Notebook: nanobody substitutions against an Actinomycetes NIPSNAP domain-containing protein

Target, NIPSNAP domain-containing protein from Actinomycetes (possibly one domain of it): MALNPARTRYVYVVRSVFTSPEHEAAWNDWYDNVHLPDLLSVPGFVSAVRYRQLGTEGHYLAIYEIENPQVFSQPRYAEITGWAEWEPMIAEWSRSIHMIDGELPVINYVTS

Starting binder, a nanobody (VHH) numbered sequentially along the chain, and the first reference: EVQLVESGGGLVQAGGSLRLSCVASGITIRNDVMAWYRQPPGNERDWVATIVAEYPDYADSVKGRFTVSRDNAKNTLYLQMNSLEPEDTATYYCWDPFRPIWGQGTLVTVSS

Backbone model:
């Protein structure tokens, strides 16, 4: 799924570093098949995509389109947030929330 | 070790004010998502307020009376509660949705 700034004005960004190579495939499977669907079940989470950092093992980026920051106030979010059993294997992680700079999106996309 | 510690609760007359504090340790709350919830006696926890950076959001029942803010230098989240009503009686909790972690709570009792 690609970002669509005409649809949403906010992105939620998570960077993480996973430190256990022997568990990394299982963690990615959990992230892609359990965690992302759970997050997308939260009202106001619109899309999710994960990226692996080139040239650096274990570094990942998740980008979510959200309707507004109040999505983090939803009861569903409180139920599913966190790293679950994987937390000890996360060396570091950070998160940020960004809004489109200005009234109109700078980025255009092709509509069909 | 990550901890959230609430304080500032107590007994107050209807129409009065209180300021609650939530001191975070082991994490930095600067420009993060933080929230206040409350649990009235015998009831479930209800959302009160969320702050994303300097952008607050409030439950309808407290809008205009409560103000959430933070002091990044003190790593502290605040809830200013004005025009208190008996219905505001509850244990108030600080919430970091991203770990997740709850504080232990601070009791607010509003007498008529």
């Amino acid at each position: 799924m690609a970002l669509n700034p005409a649809r949403t004005r906010y992105v939620y960004v998570v960077r993480s570093v996973f430190t256990s190579p022997e568990h990394e495939a299982a963690w990615n499977d959990w992230y892609d098949n359990v965690h992302l669907p759970d997050l997308l079940s939260v009202p106001g989470f619109v899309s999710a995509v994960r990226y692996r950092q080139l040239g650096t093992e274990g570094h990942y980026l998740a980008i979510y389109e959200i309707e507004n920051p109040q999505v983090f106030s939803q009861p569903r979010y409180a139920e599913i947030t966190g790293w679950a059993e994987w937390e000890p294997m996360i060396a570091e992680w950070s998160r940020s929330i960004h809004m489109i700079d200005g009234e109109l999106p700078v980025i255009n996309y092709v509509t069909s | 070790e990550v901890q959230l510690v609430e304080s500032g609760g107590g007994l107050v007359q209807a129409g009065g004010s209180l300021r609650l504090s939530c001191v975070a340790s082991g994490i930095t709350i600067r420009n993060d998502v933080m929230a206040w919830y409350r649990q009235p006696p015998g009831n479930e926890r209800d959302w009160v307020a969320t702050i994303v950076a300097e952008y607050p959001d409030y439950a309808d029942s407290v809008k205009g009376r409560f103000t959430v803010s933070r002091d990044n230098a003190k790593n502290t989240l605040y809830l200013q509660m004005n025009s208190l009503e008996p219905e505001d009686t509850a244990t108030y909790y600080c919430w970091d949705p991203f770990r997740p972690i709850w504080g232990q709570g601070t009791l607010v009792t509003v007498s008529s």

All structures and binding changes below are a computational model's predictions; none was observed in an experiment.

1. The first candidate carried Trp95Ile in CDR3. In the reference, Trp95 made only light contact with target Ala78 and Thr81. When Trp95Ile was introduced into the binder, binding to the target was predicted to weaken, so the reference stayed as it was. The model gave no dependable placement for this candidate, and the contacts of Ile95 could not be read. A plausible reason is that isoleucine is smaller and lacks the aromatic surface of tryptophan.

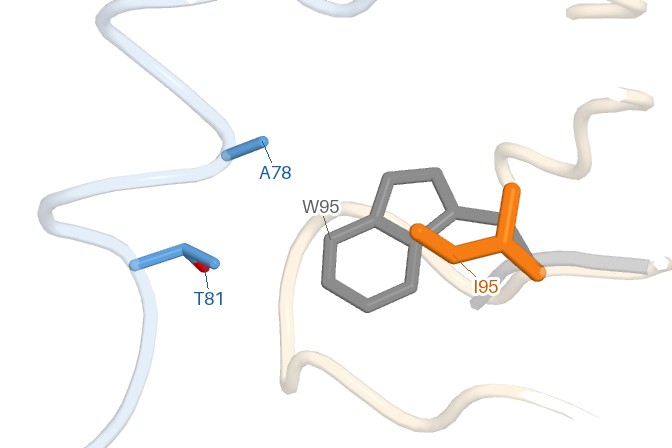
Close-up of Trp95Ile, laid onto the earlier design's pose, near target Ala78 and Thr81, with the old side chain gray, the new one orange and the target blue. The close-ups each come from a single predicted structure, whose polar contacts are dashed; the text follows the consensus of the predictions, so the two can differ.

2. The next candidate combined Phe98Trp/Pro100His, both in CDR3. Phe98 packed against target Tyr12, Phe72, Tyr77, Trp93 and Arg95, while Pro100 lightly touched Thr81 and Gly82. After Phe98Trp/Pro100His, the binder was predicted to bind tighter, and it became the reference. Trp98 kept all of Phe98's contacts, added Ser96 and Ile97, and gained a hydrogen bond to Tyr77 and a backbone hydrogen bond to Arg95. His100 only grazed Thr81. Elsewhere, binder Asp32 lost its salt bridge with target Arg95, and Val52 its contact with Ile97. The larger aromatic side chain may have helped, but the two substitutions were not separated here.

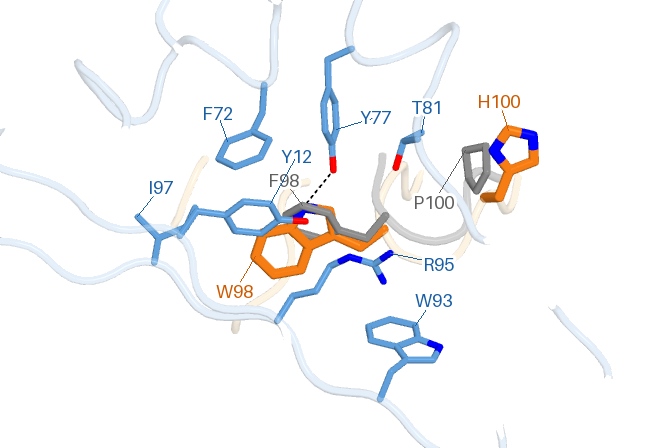
Close-up of Phe98Trp/Pro100His with target Tyr12, Phe72, Tyr77, Thr81, Trp93, Arg95 and Ile97.

3. Arg99His was then made in CDR3, where Arg99 packed against target Trp93. The candidate with Arg99His was predicted to underperform the reference, which was kept. His99 still packed against Trp93, but the backbone hydrogen bond from binder Pro97 to target Thr81 disappeared. That loss may account for some of the predicted weakening; histidine is also smaller than arginine and less reliably charged.

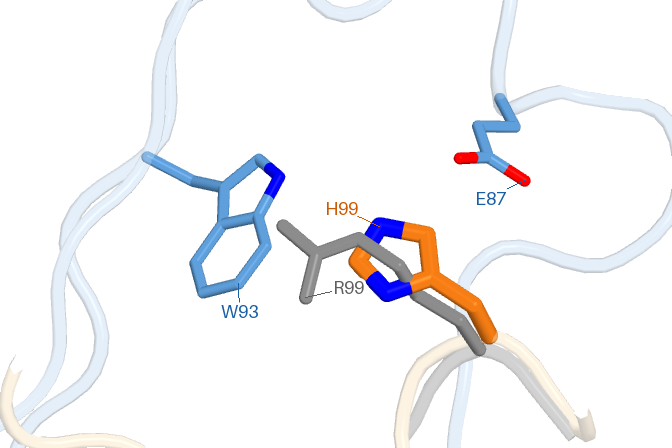
Close-up of Arg99His, with the old binder laid onto the new pose, near target Glu87 and Trp93.

4. This candidate carried Thr50Asp/Pro56Ser in CDR2. Thr50 packed against target Ser73 and hydrogen-bonded to it; Pro56 lightly touched Gln70. When Thr50Asp/Pro56Ser was introduced into the binder, binding to the target was predicted to weaken sharply, and the reference was unchanged. No trustworthy pose emerged, so the new contacts are unknown. Placing a negative charge where a small neutral side chain had sat may have been costly, though the pair leaves the blame undivided.

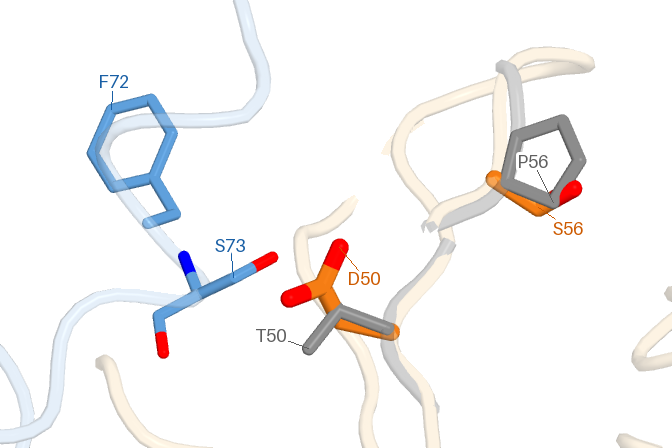
Close-up of Thr50Asp/Pro56Ser, laid onto the earlier design's pose, near target Phe72 and Ser73.

5. Val52Asn/His100Pro joined a CDR2 substitution to one in CDR3. Val52 packed against target Pro69 and Phe72, and His100 brushed Thr81. After Val52Asn/His100Pro, the binder was predicted to bind far more loosely, so the reference remained in place. The model could not place the candidate reliably. Polar asparagine probably suits the nonpolar surface of Pro69 and Phe72 less well than valine, but this trial alone cannot assign the loss to either substitution.

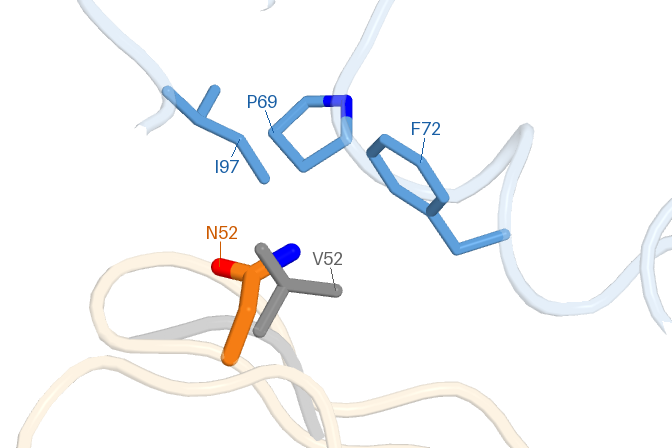
Close-up of Val52Asn, laid onto the earlier design's pose, near target Pro69, Phe72 and Ile97.

6. Tyr55Val was tried in CDR2, at a position where Tyr55 made slight contact with target Gln70. The candidate with Tyr55Val was predicted to outbind the reference and replaced it. Val55 touched Gln70 just as lightly, and no other contact changed. The listed contacts therefore do not explain the gain.

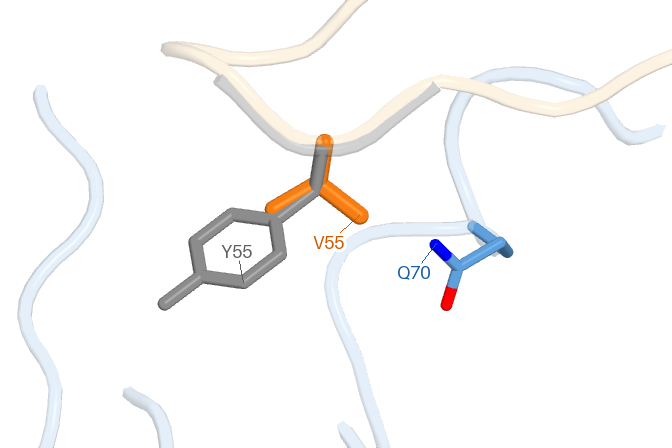
Close-up of Tyr55Val beside target Gln70.

7. Pro97Phe altered a CDR3 residue that packed against target Tyr77. When Pro97Phe was introduced into the binder, binding to the target was predicted to fall steeply, and the reference was retained. The candidate's placement was too uncertain to show what Phe97 touched. Phenylalanine is much bulkier than proline, so crowding beside Tyr77 is a possible cause.

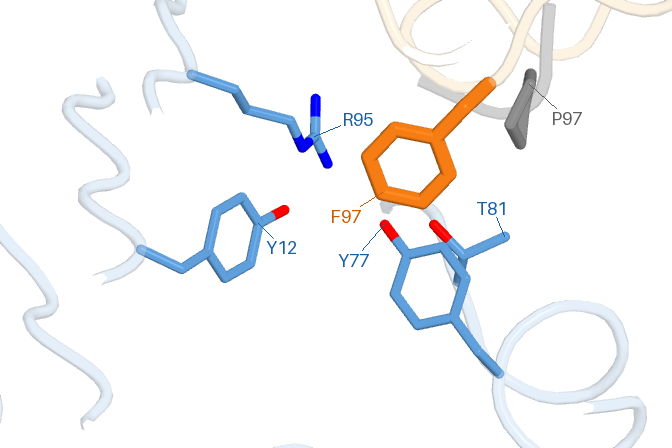
Close-up of Pro97Phe, laid onto the earlier design's pose, near target Tyr12, Tyr77, Thr81 and Arg95.

8. Val55Ala returned to CDR2, where Val55 lightly touched target Gln70. After Val55Ala, the binder was predicted to bind much more loosely, and the reference did not change. No reliable pose was available for Ala55. Alanine offers less nonpolar surface, but so slight a contact with Gln70 does not account for so large a predicted loss.

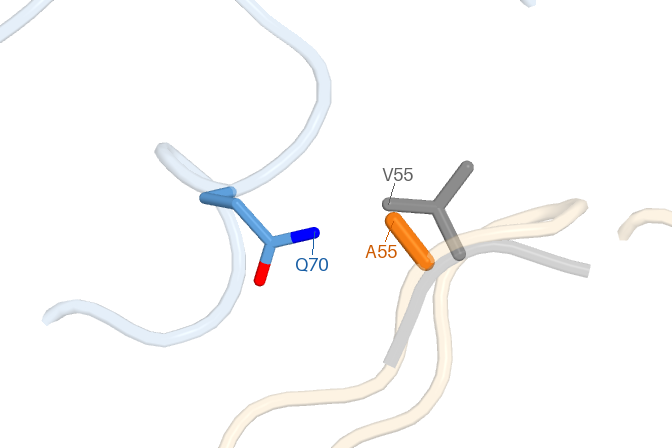
Close-up of Val55Ala beside target Gln70.

9. Val33Ala shortened a CDR1 side chain that packed against target Phe72. The candidate with Val33Ala was predicted to fall far short of the reference, which was kept. Its pose was not dependable, so the contacts of Ala33 are unknown. The likely reason is that alanine has less nonpolar surface to set against the aromatic ring of Phe72.

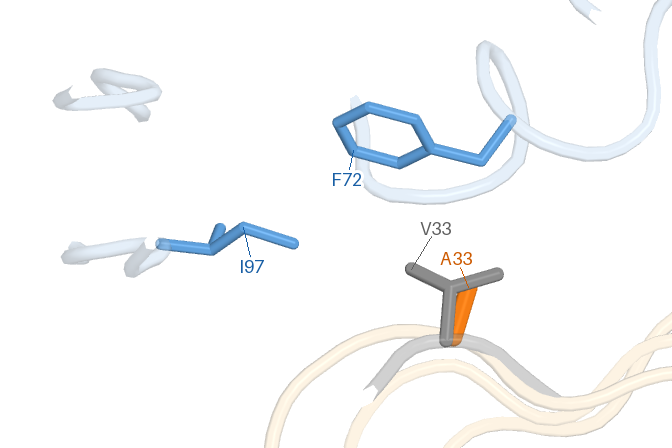
Close-up of Val33Ala, laid onto the earlier design's pose, near target Phe72 and Ile97.

10. Pro97Val was made at the CDR3 position that packed against target Tyr77. When Pro97Val was introduced into the binder, binding to the target was predicted to improve, and this candidate became the reference. Val97 kept the packing against Tyr77, while binder Thr50 lost its hydrogen bond to Ser73. The contacts do not show where the gain came from, although valine evidently preserved a nonpolar contact without phenylalanine's bulk.

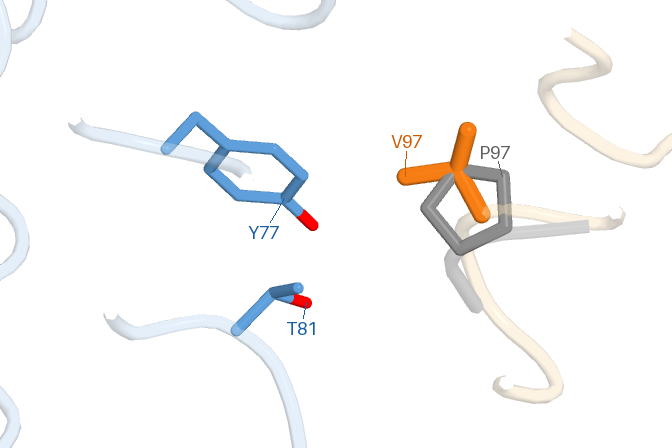
Close-up of Pro97Val with target Tyr77 and Thr81.

11. Asp57Gln changed a CDR2 residue that packed against target Gln70 and Ser73 and hydrogen-bonded to Ser73. After Asp57Gln, the binder was predicted to bind more loosely, so the reference stood. Gln57 still packed against both target residues, but the hydrogen bond to Ser73 was gone. Its loss is the most direct explanation the contacts offer.

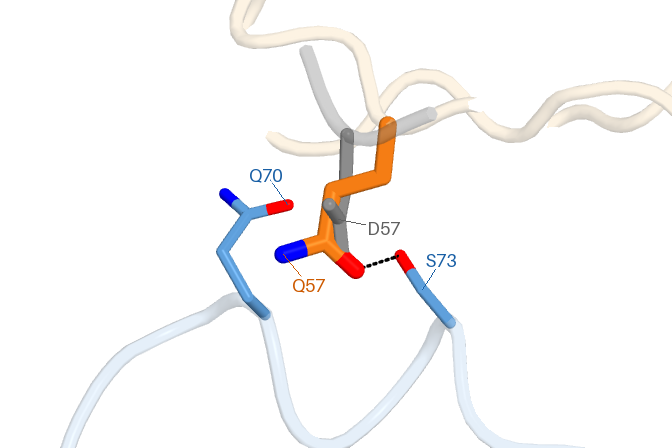
Close-up of Asp57Gln with target Gln70 and Ser73.

12. Trp98Phe was introduced in CDR3. Trp98 packed against target Tyr12, Phe72, Tyr77, Trp93, Arg95 and Ile97, and hydrogen-bonded to Tyr77. The candidate with Trp98Phe was predicted to underperform the reference by a wide margin and was not carried forward. Phe98 lost both the packing and the hydrogen bond to Tyr77, but kept the other packing contacts and made a backbone hydrogen bond to Arg95. Binder Thr50 regained its hydrogen bond to Ser73 and Trp95 packed against Thr81, whereas Val52 lost Phe72, and both Thr50 and Asp57 lost packing on Ser73. Phenylalanine's smaller ring system, which cannot form a side-chain hydrogen bond of this kind, probably contributed.

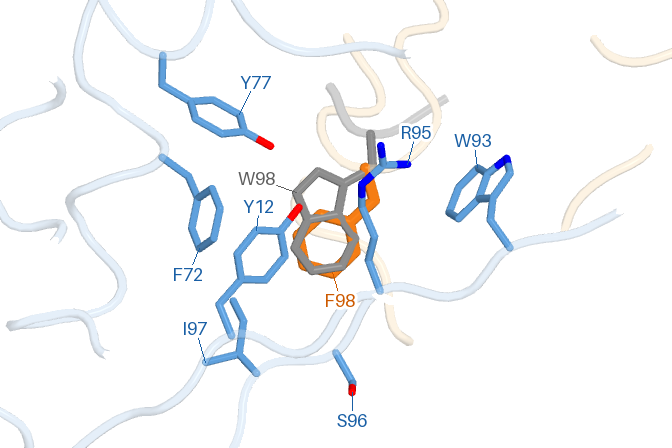
Close-up of Trp98Phe with target Tyr12, Phe72, Tyr77, Trp93, Arg95, Ser96 and Ile97.

13. His100Pro was now tested by itself in CDR3. The His100 side chain hydrogen-bonded to the backbone of target Thr81 and Gly82 and packed against both. When His100Pro was introduced into the binder, binding to the target was predicted to improve, and the candidate became the reference. Pro100 packed only against Thr81. Binder Thr50 regained its hydrogen bond to Ser73, Trp95 packed against Thr81, and Val97 made a backbone hydrogen bond to Thr81. Against that, Val52 lost Phe72, Asp57 lost packing on Ser73, and Trp98 lost its hydrogen bond to Tyr77. The new contacts may outweigh the lost ones. The result also makes Val52Asn the likelier culprit in trial 5, though the reference had changed since.

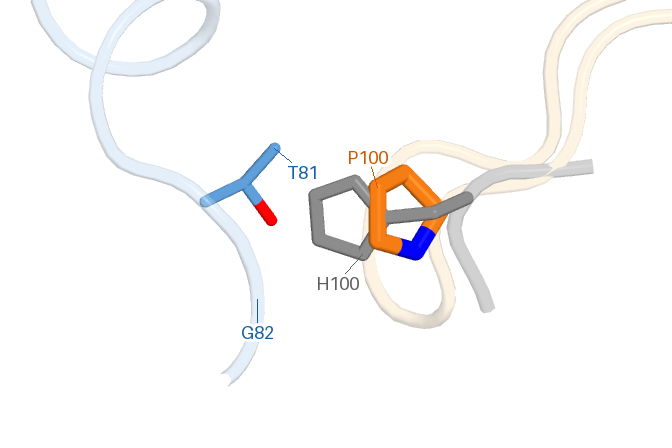
Close-up of His100Pro with target Thr81 and Gly82.

14. Val33Ala/Trp98Phe paired a CDR1 substitution with one in CDR3. Val33 packed against target Phe72; Trp98 packed against Tyr12, Phe72, Tyr77, Arg95, Ser96 and Ile97, with a backbone hydrogen bond to Arg95. After Val33Ala/Trp98Phe, the binder was predicted to bind far more loosely, and the reference was kept. No dependable pose was obtained. Both substitutions remove nonpolar surface, and each had been predicted to do serious harm alone in an earlier reference.

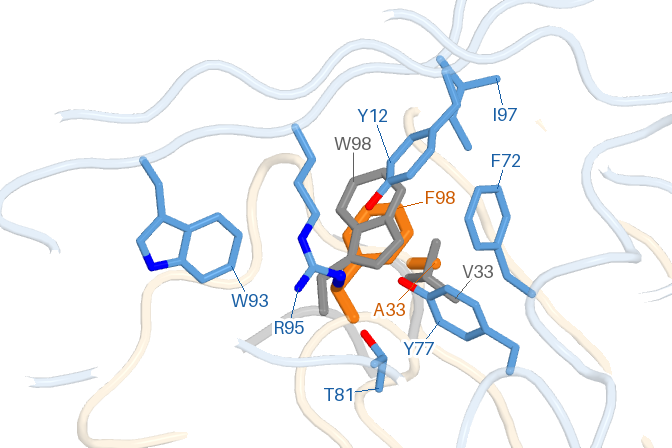
Close-up of Val33Ala/Trp98Phe near target Tyr12, Phe72, Tyr77, Thr81, Trp93, Arg95 and Ile97.

15. Asp57Glu/Arg99His spanned CDR2 and CDR3. Asp57 packed against target Gln70 and hydrogen-bonded to Ser73, while Arg99 packed against Trp93. The candidate with Asp57Glu/Arg99His was predicted to underperform the reference, which stayed in place. Glu57 and His99 kept those same contacts. Elsewhere, Val52 gained Phe72 and Pro100 gained Gly82, but Trp47 lost its packing on Ser73 and Thr50 its hydrogen bond there. Weaker engagement of Ser73 may have mattered; the share due to each substitution is unresolved.

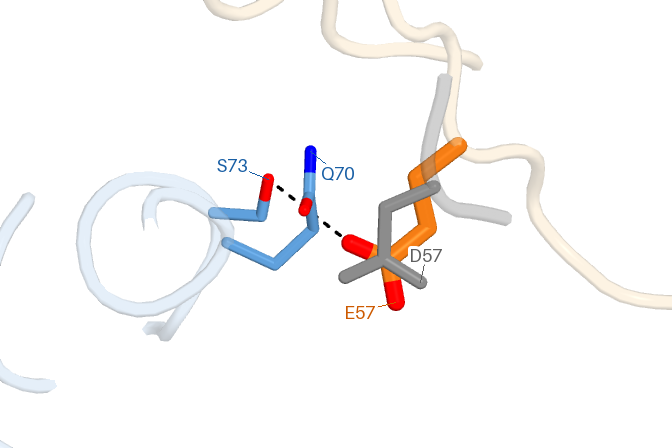
Close-up of Asp57Glu with target Gln70 and Ser73.

16. Val33Ser/Arg99Ser changed CDR1 and CDR3 together. Val33 packed against target Phe72 and Arg99 against Trp93. When Val33Ser/Arg99Ser was introduced into the binder, binding to the target was predicted to weaken severely, and the reference was retained. The binder settled in a different pose, with Ser33 against Pro69 and Ser99 without a lasting target contact. Serine is small and polar, a likely poor substitute at both aromatic contacts, but the effects cannot be divided.

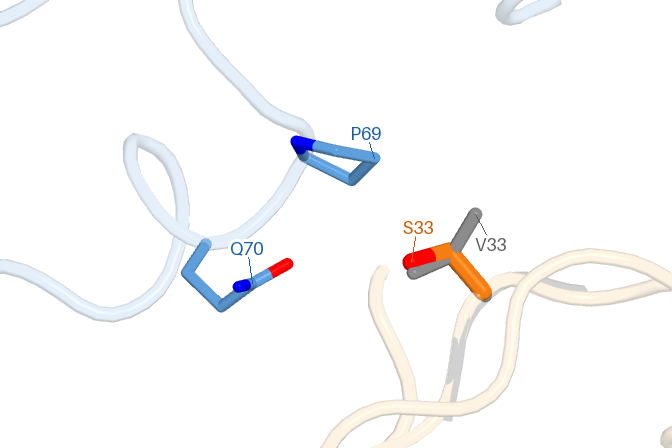
Close-up of Val33Ser, with the old binder laid onto the new pose, near target Pro69 and Gln70.

The best design was the reference set in trial 13. It differs from the start by Tyr55Val, Pro97Val and Phe98Trp, position 100 having returned to proline, and it is predicted to bind far better than the start.

Final binder: EVQLVESGGGLVQAGGSLRLSCVASGITIRNDVMAWYRQPPGNERDWVATIVAEVPDYADSVKGRFTVSRDNAKNTLYLQMNSLEPEDTATYYCWDVWRPIWGQGTLVTVSS

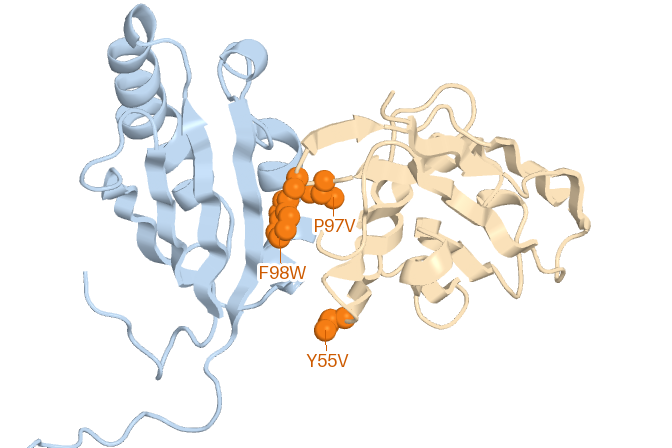
The whole final complex, with the target pale blue, the binder pale orange and the side chains that differ from the start shown as orange spheres.

What the predictions favor is a mostly nonpolar, aromatic-rich binder surface with a few well-placed polar groups. Position 98 is central: tryptophan spans target Tyr12, Phe72, Tyr77 and the strand around Arg95 to Ile97, and phenylalanine was predicted to be much poorer. Position 33 appears to need valine's nonpolar bulk against Phe72; alanine was predicted to fare badly, as was serine in a pair. Position 52 also appears to favor valine over asparagine, though that evidence comes from a pair.

At position 97, valine was favored over proline, and bulky phenylalanine should be avoided. Position 55 favored valine over both tyrosine and alanine, for reasons the contacts do not reveal. Tryptophan was favored over isoleucine at position 95, and proline over histidine at position 100 once Trp98 and Val97 were present.

Around target Ser73, the predictions favor keeping Thr50 and Asp57. Glutamine at 57 lost a hydrogen bond, while aspartate at 50 and glutamate at 57 were tested only in pairs that were predicted to be weaker. Arginine is preferred at 99, facing Trp93, since histidine was predicted to be weaker even alone. Above all, the predictions favor not trimming the side chains that meet Phe72 and Tyr77, and they warn that a preserved contact need not mean preserved predicted binding.